Shaping a minibinder against a Dyadobacter DUF4440 protein

A phenylalanine stood out from a greasy helix near the target's N terminus, within reach of a binder strand that also paired with one of the target's own. That target was a DUF4440 domain-containing protein from Dyadobacter, possibly just one domain of it, and the binder was an 82-residue miniprotein.

The target sequence: MKSKINGIPMKKIVLFSFLTFCSFCSYAQASFSRPQDATECSNTFFKAMLDEDTNMLNDILSDDFSIVSFDGQQVDREMLTQGVAQGYITVDSGMISSTRTKNYGDVGVITGTWNVRGKIENNSFQNAVTYTVVSVKKGGSWKISTVQLTPVR

The starting binder: GPYVKLYLKNGAEITIELKERNGKHFLVSVVKKGGNMRMIKMEVTIEEFKELVRDFVEYVRENDMLKEPVEYSEEMLKVLNQ

Modelled complex:
């Protein structure tokens, strides 16, 4: 086994295990009747953090956006996007689960669980957090106004 | 950008992308199933990326897991044919 592992790229083992395991494992989830755009806006935020995609963040974050991080620190739009652009904050993997969306017309409140691994200032972290994302539709597009991350424990 | 998308018989949707940032390349993959979304990012060379994608697609085909033919972006086809 050790010699086969040394002859096979570790990245292949990690990727295949992740893809096959995630494809076969499913969490029970209640169906929701809600606008896909608000939920997709929330999913896009988490994907943009993984991608380190500051252009996407600029597109989906409102001008007055803020996030309360899992350490309790409030971070505004510019601090978040600059931190991502400079590599001070990176996300290496994550799982979004138990997503629920409450729709109030032009406001969507999206909650769920985010299991996330990444780095802050070169220090690795792995946290399970619950999240609340407030999305607001203005001018025909959904923007994120607020994210609250709450540590599980 | 370059992506491949797989639609599996069990309802999972898998996207694998090649991303570039600051001269480095990353494999980014998202698996969606049952309302859940799982994501991974790992640094790769172009040659590693090509091998990983080819091997995974072959694995899925050999195990008869596909609901539909694999979807390739034009950019992905260029990457794989280099």
């Amino acid at each position: 086994m050790k010699s086969k592992i040394n002859g096979i790229p570790m990245k292949k083992i990690v990727l295949f295990s992740f893809l096959t395991f995630c494809s076969f494992c499913s969490y029970a989830q209640a169906s929701f009747s809600r606008p896909q755009d608000a939920t997709e806006c929330s999913n896009t935020f988490f994907k943009a953090m993984l991608d380190e995609d500051t252009n996407m963040l600029n597109d989906i974050l409102s001008d007055d956006f803020s996030i309360v991080s899992f350490d309790g620190q409030q971070v505004d739009r510019e601090m978040l996007t600059q931190g991502v652009a400079q590599g001070y904050i990176t996300v290496d993997s994550g799982m979004i689960s138990s997503t629920r969306t409450k729709n109030y017309g032009d406001v969507g409140v999206i909650t769920g669980t985010w299991n996330v691994r990444g780095k802050i200032e070169n220090n690795s972290f792995q946290n399970a957090v619950t999240y609340t994302v407030v999305s607001v539709k203005k001018g025909g597009s959904w923007k994120i106004s607020t994210v609250q991350l709450t540590p599980v424990r | 950008g370059p992506y491949v998308k797989l639609y599996l018989k069990n309802g999972a949707e898998i996207t694998i992308e090649l991303k570039e940032r600051n001269g480095k390349h990353f494999l980014v993959s998202v698996v969606k199933k049952g309302g859940n979304m799982r994501m991974i990012k790992m640094e790769v060379t172009i040659e590693e990326f090509k091998e990983l994608v080819r091997d995974f697609v072959e694995y899925v085909r050999e195990n008869d897991m596909l609901k539909e033919p694999v979807e390739y972006s034009e950019e992905m086809l260029k990457v794989l044919n280099q």

All structures and binding effects here were computed, and only experiments could confirm them. Mutations were always in the binder, and each variant was compared with the template, the best design up to that point. The template changed only where I say so.

We begin with Met37Arg, a variant predicted to associate with the target far less readily than the template. Met37, on the binder's fourth strand, had rested against the target's Asn43 and Ile96 and paired with the backbone of Ile96. With arginine, no reliable bound arrangement emerged, perhaps because a long, charged side chain fitted this spot poorly.

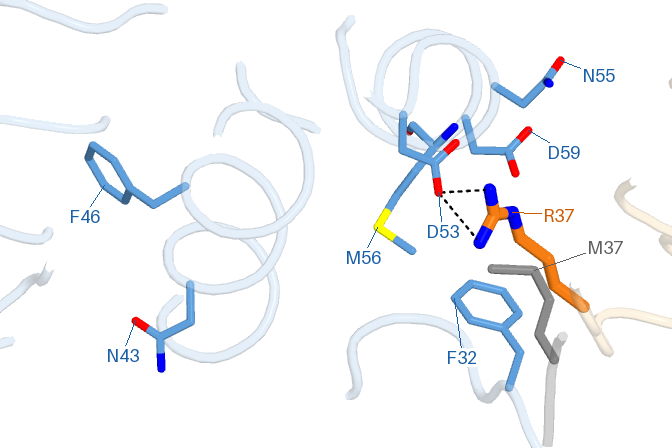
Met37Arg near the target's Phe32, Asn43 and Phe46, with the old side chain gray, the new one orange and target residues blue. In every panel, a dashed line is a polar contact in that particular model; only those that persist from model to model count as bonds in the text.

For Met42Trp, there was reason to expect neither stronger nor weaker binding. Further along the same strand, tryptophan kept methionine's contacts with the target's Lys11 and Leu15 and added Val14. Contacts with the target's Cys22 and Ser23 disappeared elsewhere, possibly offsetting the larger ring.

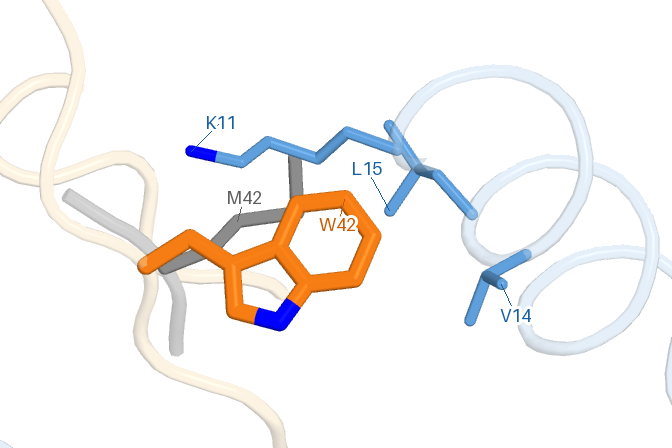
Met42Trp beside the target's Lys11, Val14 and Leu15.

Leu27Gln+Lys41Asp seemed to leave predicted affinity far lower. Leu27 had touched the target's Leu15, while Lys41 had made a salt bridge to its Glu52 and hydrogen bonds to the backbone of Leu50 and Val91. The variant could not be placed with confidence. Lost hydrophobic contact and an acid among target acids were both plausible causes, and could not be separated.

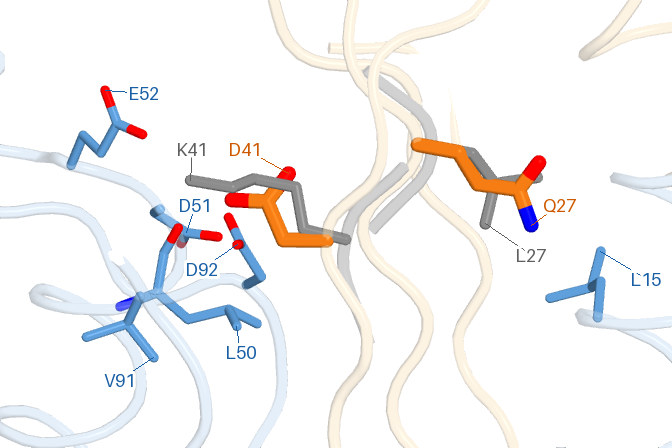
Leu27Gln+Lys41Asp laid onto the template's pose, with the target's Leu15, Leu50, Glu52 and Asp92.

The Glu48Ile variant was modelled to associate about as readily as the template. This position on the binder's first helix traded a salt bridge with the target's Lys11 for nonpolar contact with Ile8, apparently an even exchange.

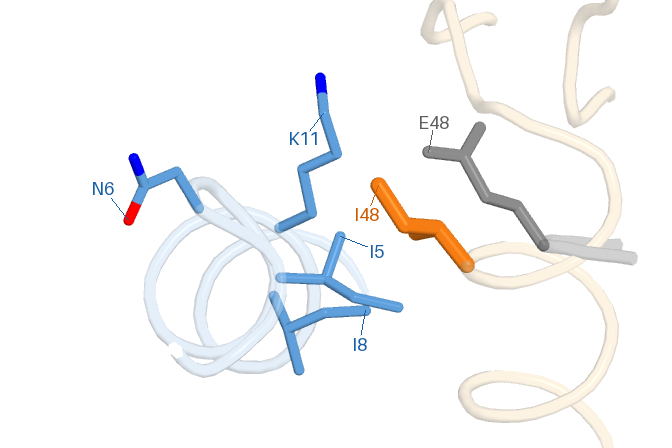
Glu48Ile near the target's Ile8 and Lys11.

With Met37Ala+Ile40Leu, we could expect binding of much the same strength. Alanine lost the target's Asn43 but held Ile96 and the backbone pairing, while leucine met the target's Phe18 as isoleucine had. Position 37 thus seemed to tolerate a small nonpolar residue, at least in this combination.

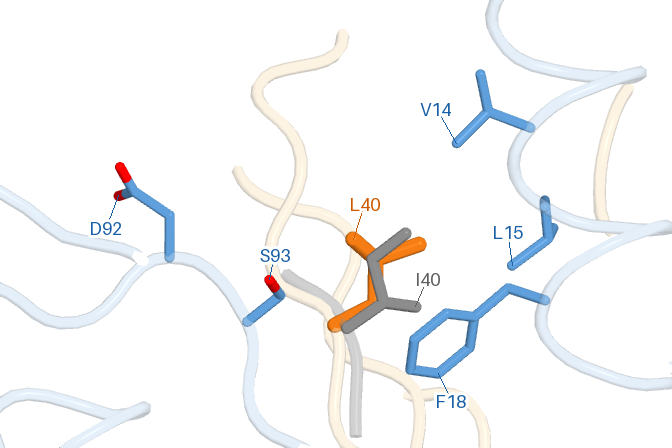
Ile40Leu with the target's Val14, Leu15 and Phe18.

Met39Gln appeared to lower the computed affinity. Methionine, in the middle of the fourth strand, had nestled against the target's Phe46, Lys47, Leu50 and Gly94, pairing with the Gly94 backbone. Glutamine retained only Leu50. Its polar amide probably suited this largely hydrophobic groove poorly, despite a similar length.

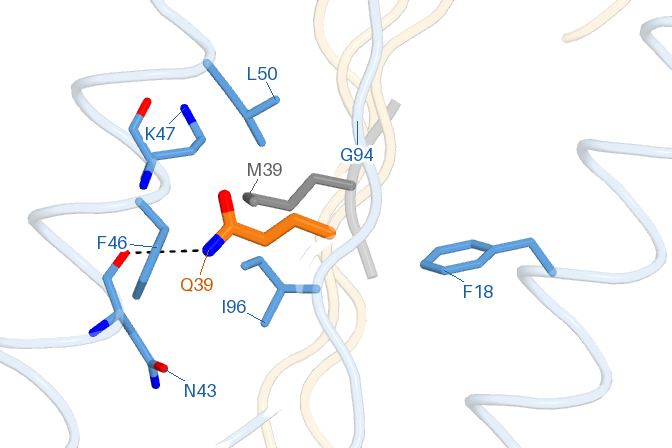
Met39Gln among the target's Phe46, Lys47, Leu50 and Gly94.

The Arg38Met variant was predicted to associate more readily, and became the template. Arginine had lain against the target's Phe18, Cys22, Tyr27 and Met95, hydrogen bonding to Tyr27. Methionine settled on Phe18 and Phe21, and the binder's Ser29 now reached Phe18 too. These aromatic rings presumably preferred an uncharged neighbour, even at the cost of a hydrogen bond.

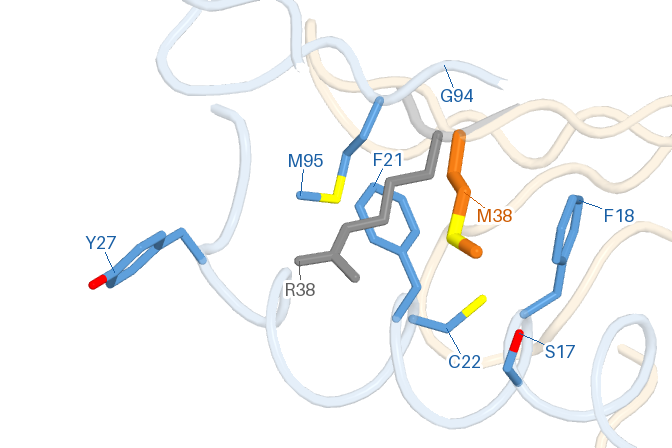
Arg38Met with the target's Phe18, Phe21, Cys22, Tyr27 and Met95.

Ser29Arg gave no reason to expect stronger or weaker binding. On the binder's third strand, arginine left the target's Phe18, leaned on Leu15 and hydrogen bonded to the backbone of Val14 and Leu15. The binder's Leu27 meanwhile lost Leu15, so gains and losses may have cancelled.

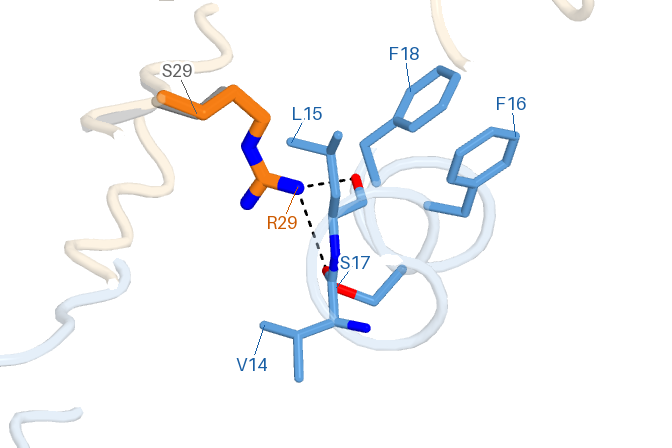
Ser29Arg beside the target's Val14, Leu15 and Phe18.

Ser29Met, it seemed, raised the predicted affinity, and it joined Arg38Met in the template. Where serine had reached only the target's Phe18, methionine spanned Leu15 and Phe18. The binder's Val31 also gained Cys22, and its Met42 gained Leu15. Since arginine had brought no benefit, the likely advantage was length combined with nonpolar character.

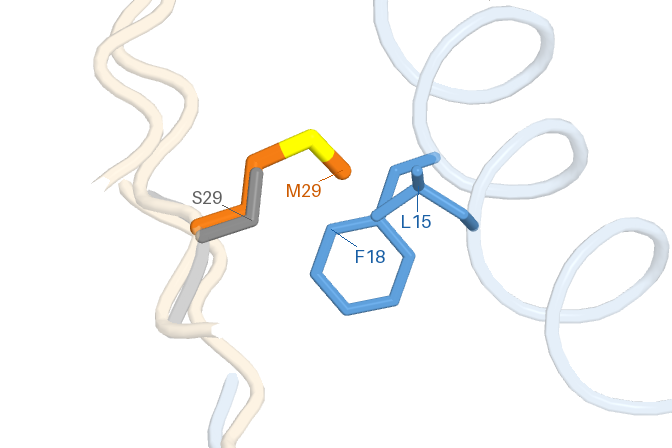
Ser29Met with the target's Leu15 and Phe18.

The Gly34Tyr variant was computed to associate as readily as this template. Glycine, in a binder loop, had only grazed the target's Ser26, whereas tyrosine lay against it. A small polar residue probably offered the ring little to bury.

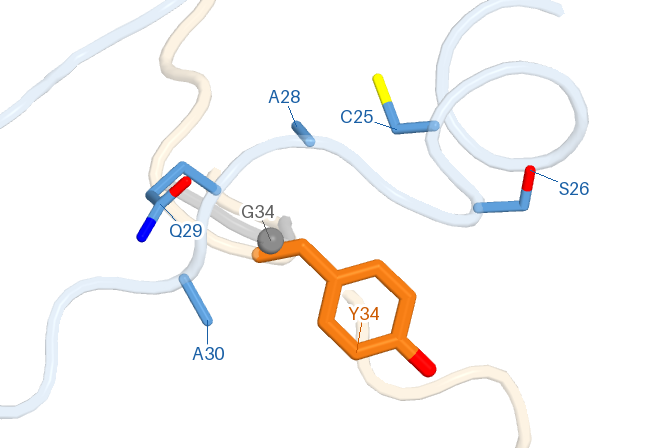
Gly34Tyr near the target's Cys25 and Ser26.

Lys33Leu was expected to leave binding about as strong as before. At the end of the third strand, leucine kept contact with the target's Cys22 and Cys25, but lost Tyr27 and lysine's hydrogen bond to the Cys22 backbone. The charge appeared dispensable.

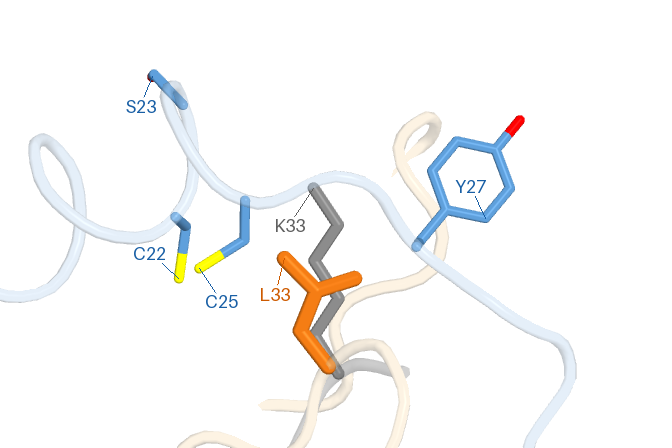
Lys33Leu with the target's Cys22, Cys25 and Tyr27.

Lys41Arg seemed to leave modelled affinity lower. Arginine kept the salt bridge to the target's Glu52 and added another to Asp92, yet of lysine's hydrogen bonds to the Leu50 and Val91 backbone, only the first survived. Lysine's compact tip may have fitted those carbonyls better than a broad, flat guanidinium group.

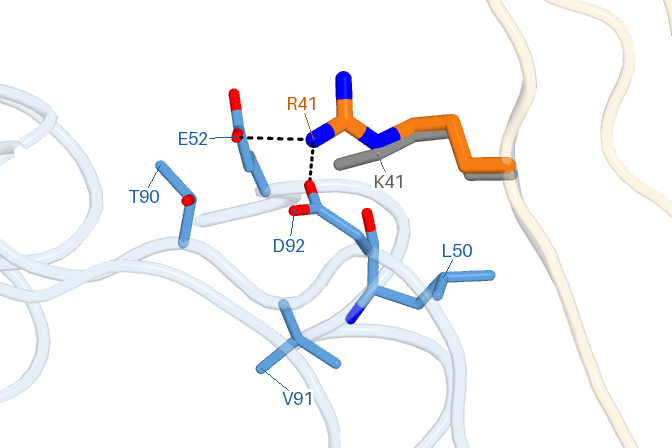
Lys41Arg among the target's Leu50, Glu52, Val91 and Asp92.

The Glu17Leu+Phe56Gly variant was predicted to associate far less readily than the template. Glu17, on the second strand, had formed a salt bridge with the target's Lys47, which leucine merely brushed. Phe56, on the first helix, had covered the target's Leu15, Phe16 and Leu19, which glycine left almost bare. Glycine can also destabilize a helix, but neither mutation was tried alone, so the blame could not be divided.

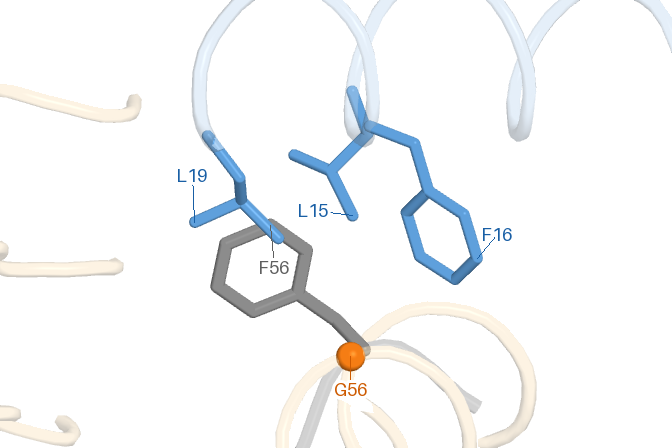
Phe56Gly with the target's Leu15, Phe16 and Leu19.

For Lys32Ser, the expectation was binding neither stronger nor weaker. This third-strand position lost its salt bridge to the target's Glu40 and found no lasting replacement. New hydrogen bonds from the binder's Gly35 and Asn36 to the target's Asn43 and Thr99 may have compensated.

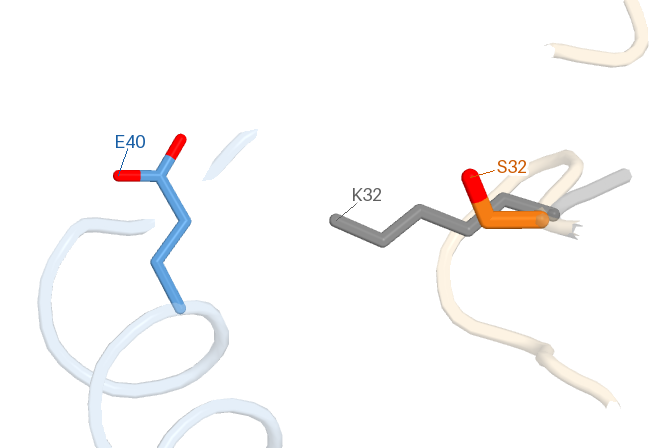
Lys32Ser near the target's Glu40.

Glu48Gln appeared to leave predicted affinity where it was. Glutamine replaced the salt bridge to the target's Lys11 with a hydrogen bond, and also touched Ile8. As with isoleucine, removing this charge seemed to cost little.

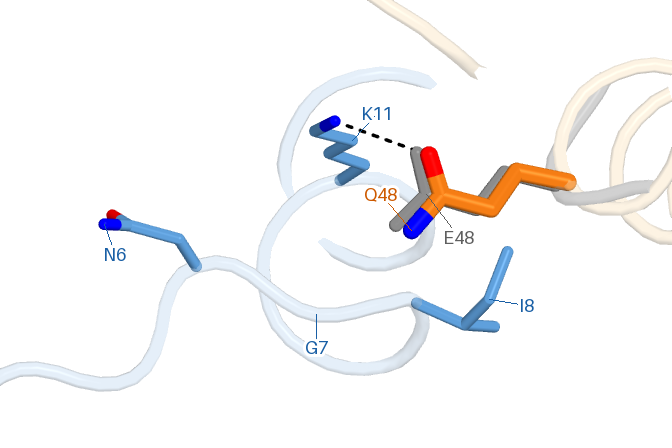
Glu48Gln beside the target's Ile8 and Lys11.

The Lys32Arg+Asn36Val variant was modelled to associate more readily, and both mutations entered the template. Arginine preserved the salt bridge with the target's Glu40. Valine, at the start of the fourth strand, kept asparagine's contacts with the target's Cys25 and Ser97 and added Met95. Valine suits both strands and nonpolar neighbours, but without single variants neither mutation could claim the gain.

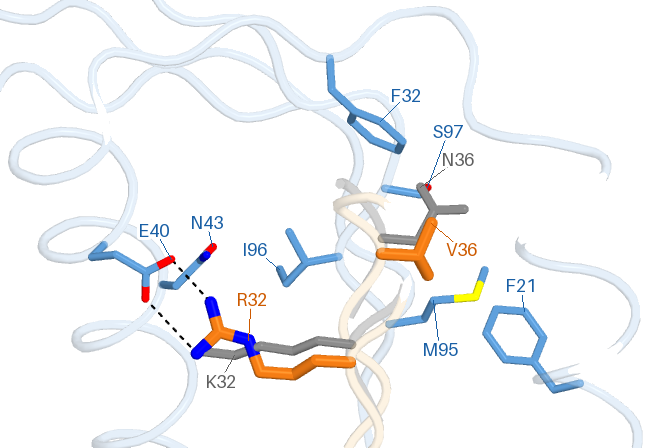
Lys32Arg+Asn36Val with the target's Glu40, Met95 and Ser97.

That left Ser29Met+Lys32Arg+Asn36Val+Arg38Met as the best design overall, with a confidently modelled interface and predicted binding far better than at the start.

The final binder: GPYVKLYLKNGAEITIELKERNGKHFLVMVVRKGGVMMMIKMEVTIEEFKELVRDFVEYVRENDMLKEPVEYSEEMLKVLNQ

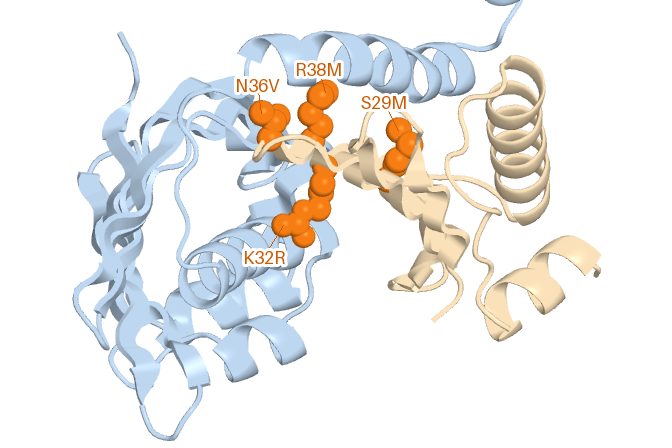
The final complex, with the target pale blue, the binder pale orange and the side chains changed from the start as orange spheres.

So what did this target want? The predictions favored a binder strand paired with the target's Asp92, Gly94 and Ile96, with nonpolar side chains on both faces. On one face, the binder's Met38 and neighbouring Met29 covered the target's Leu15, Phe18 and Phe21. On the other, the binder's Met39 met the target's Phe46 and Leu50, and its Lys41 reached Glu52 and nearby backbone carbonyls. The models also favored keeping the binder's Phe56 and Glu17, and adopting Arg32 with Val36, though each pair was judged only together.

The predictions argued against arginine at binder positions 37, 38 and 41, glutamine at 39, and the Leu27Gln+Lys41Asp combination. Added bulk at 34 or 42, or removal of charge at 32, 33 or 48, made little computed difference. Above all, they favored flexible, hydrophobic side chains around the target's Phe18.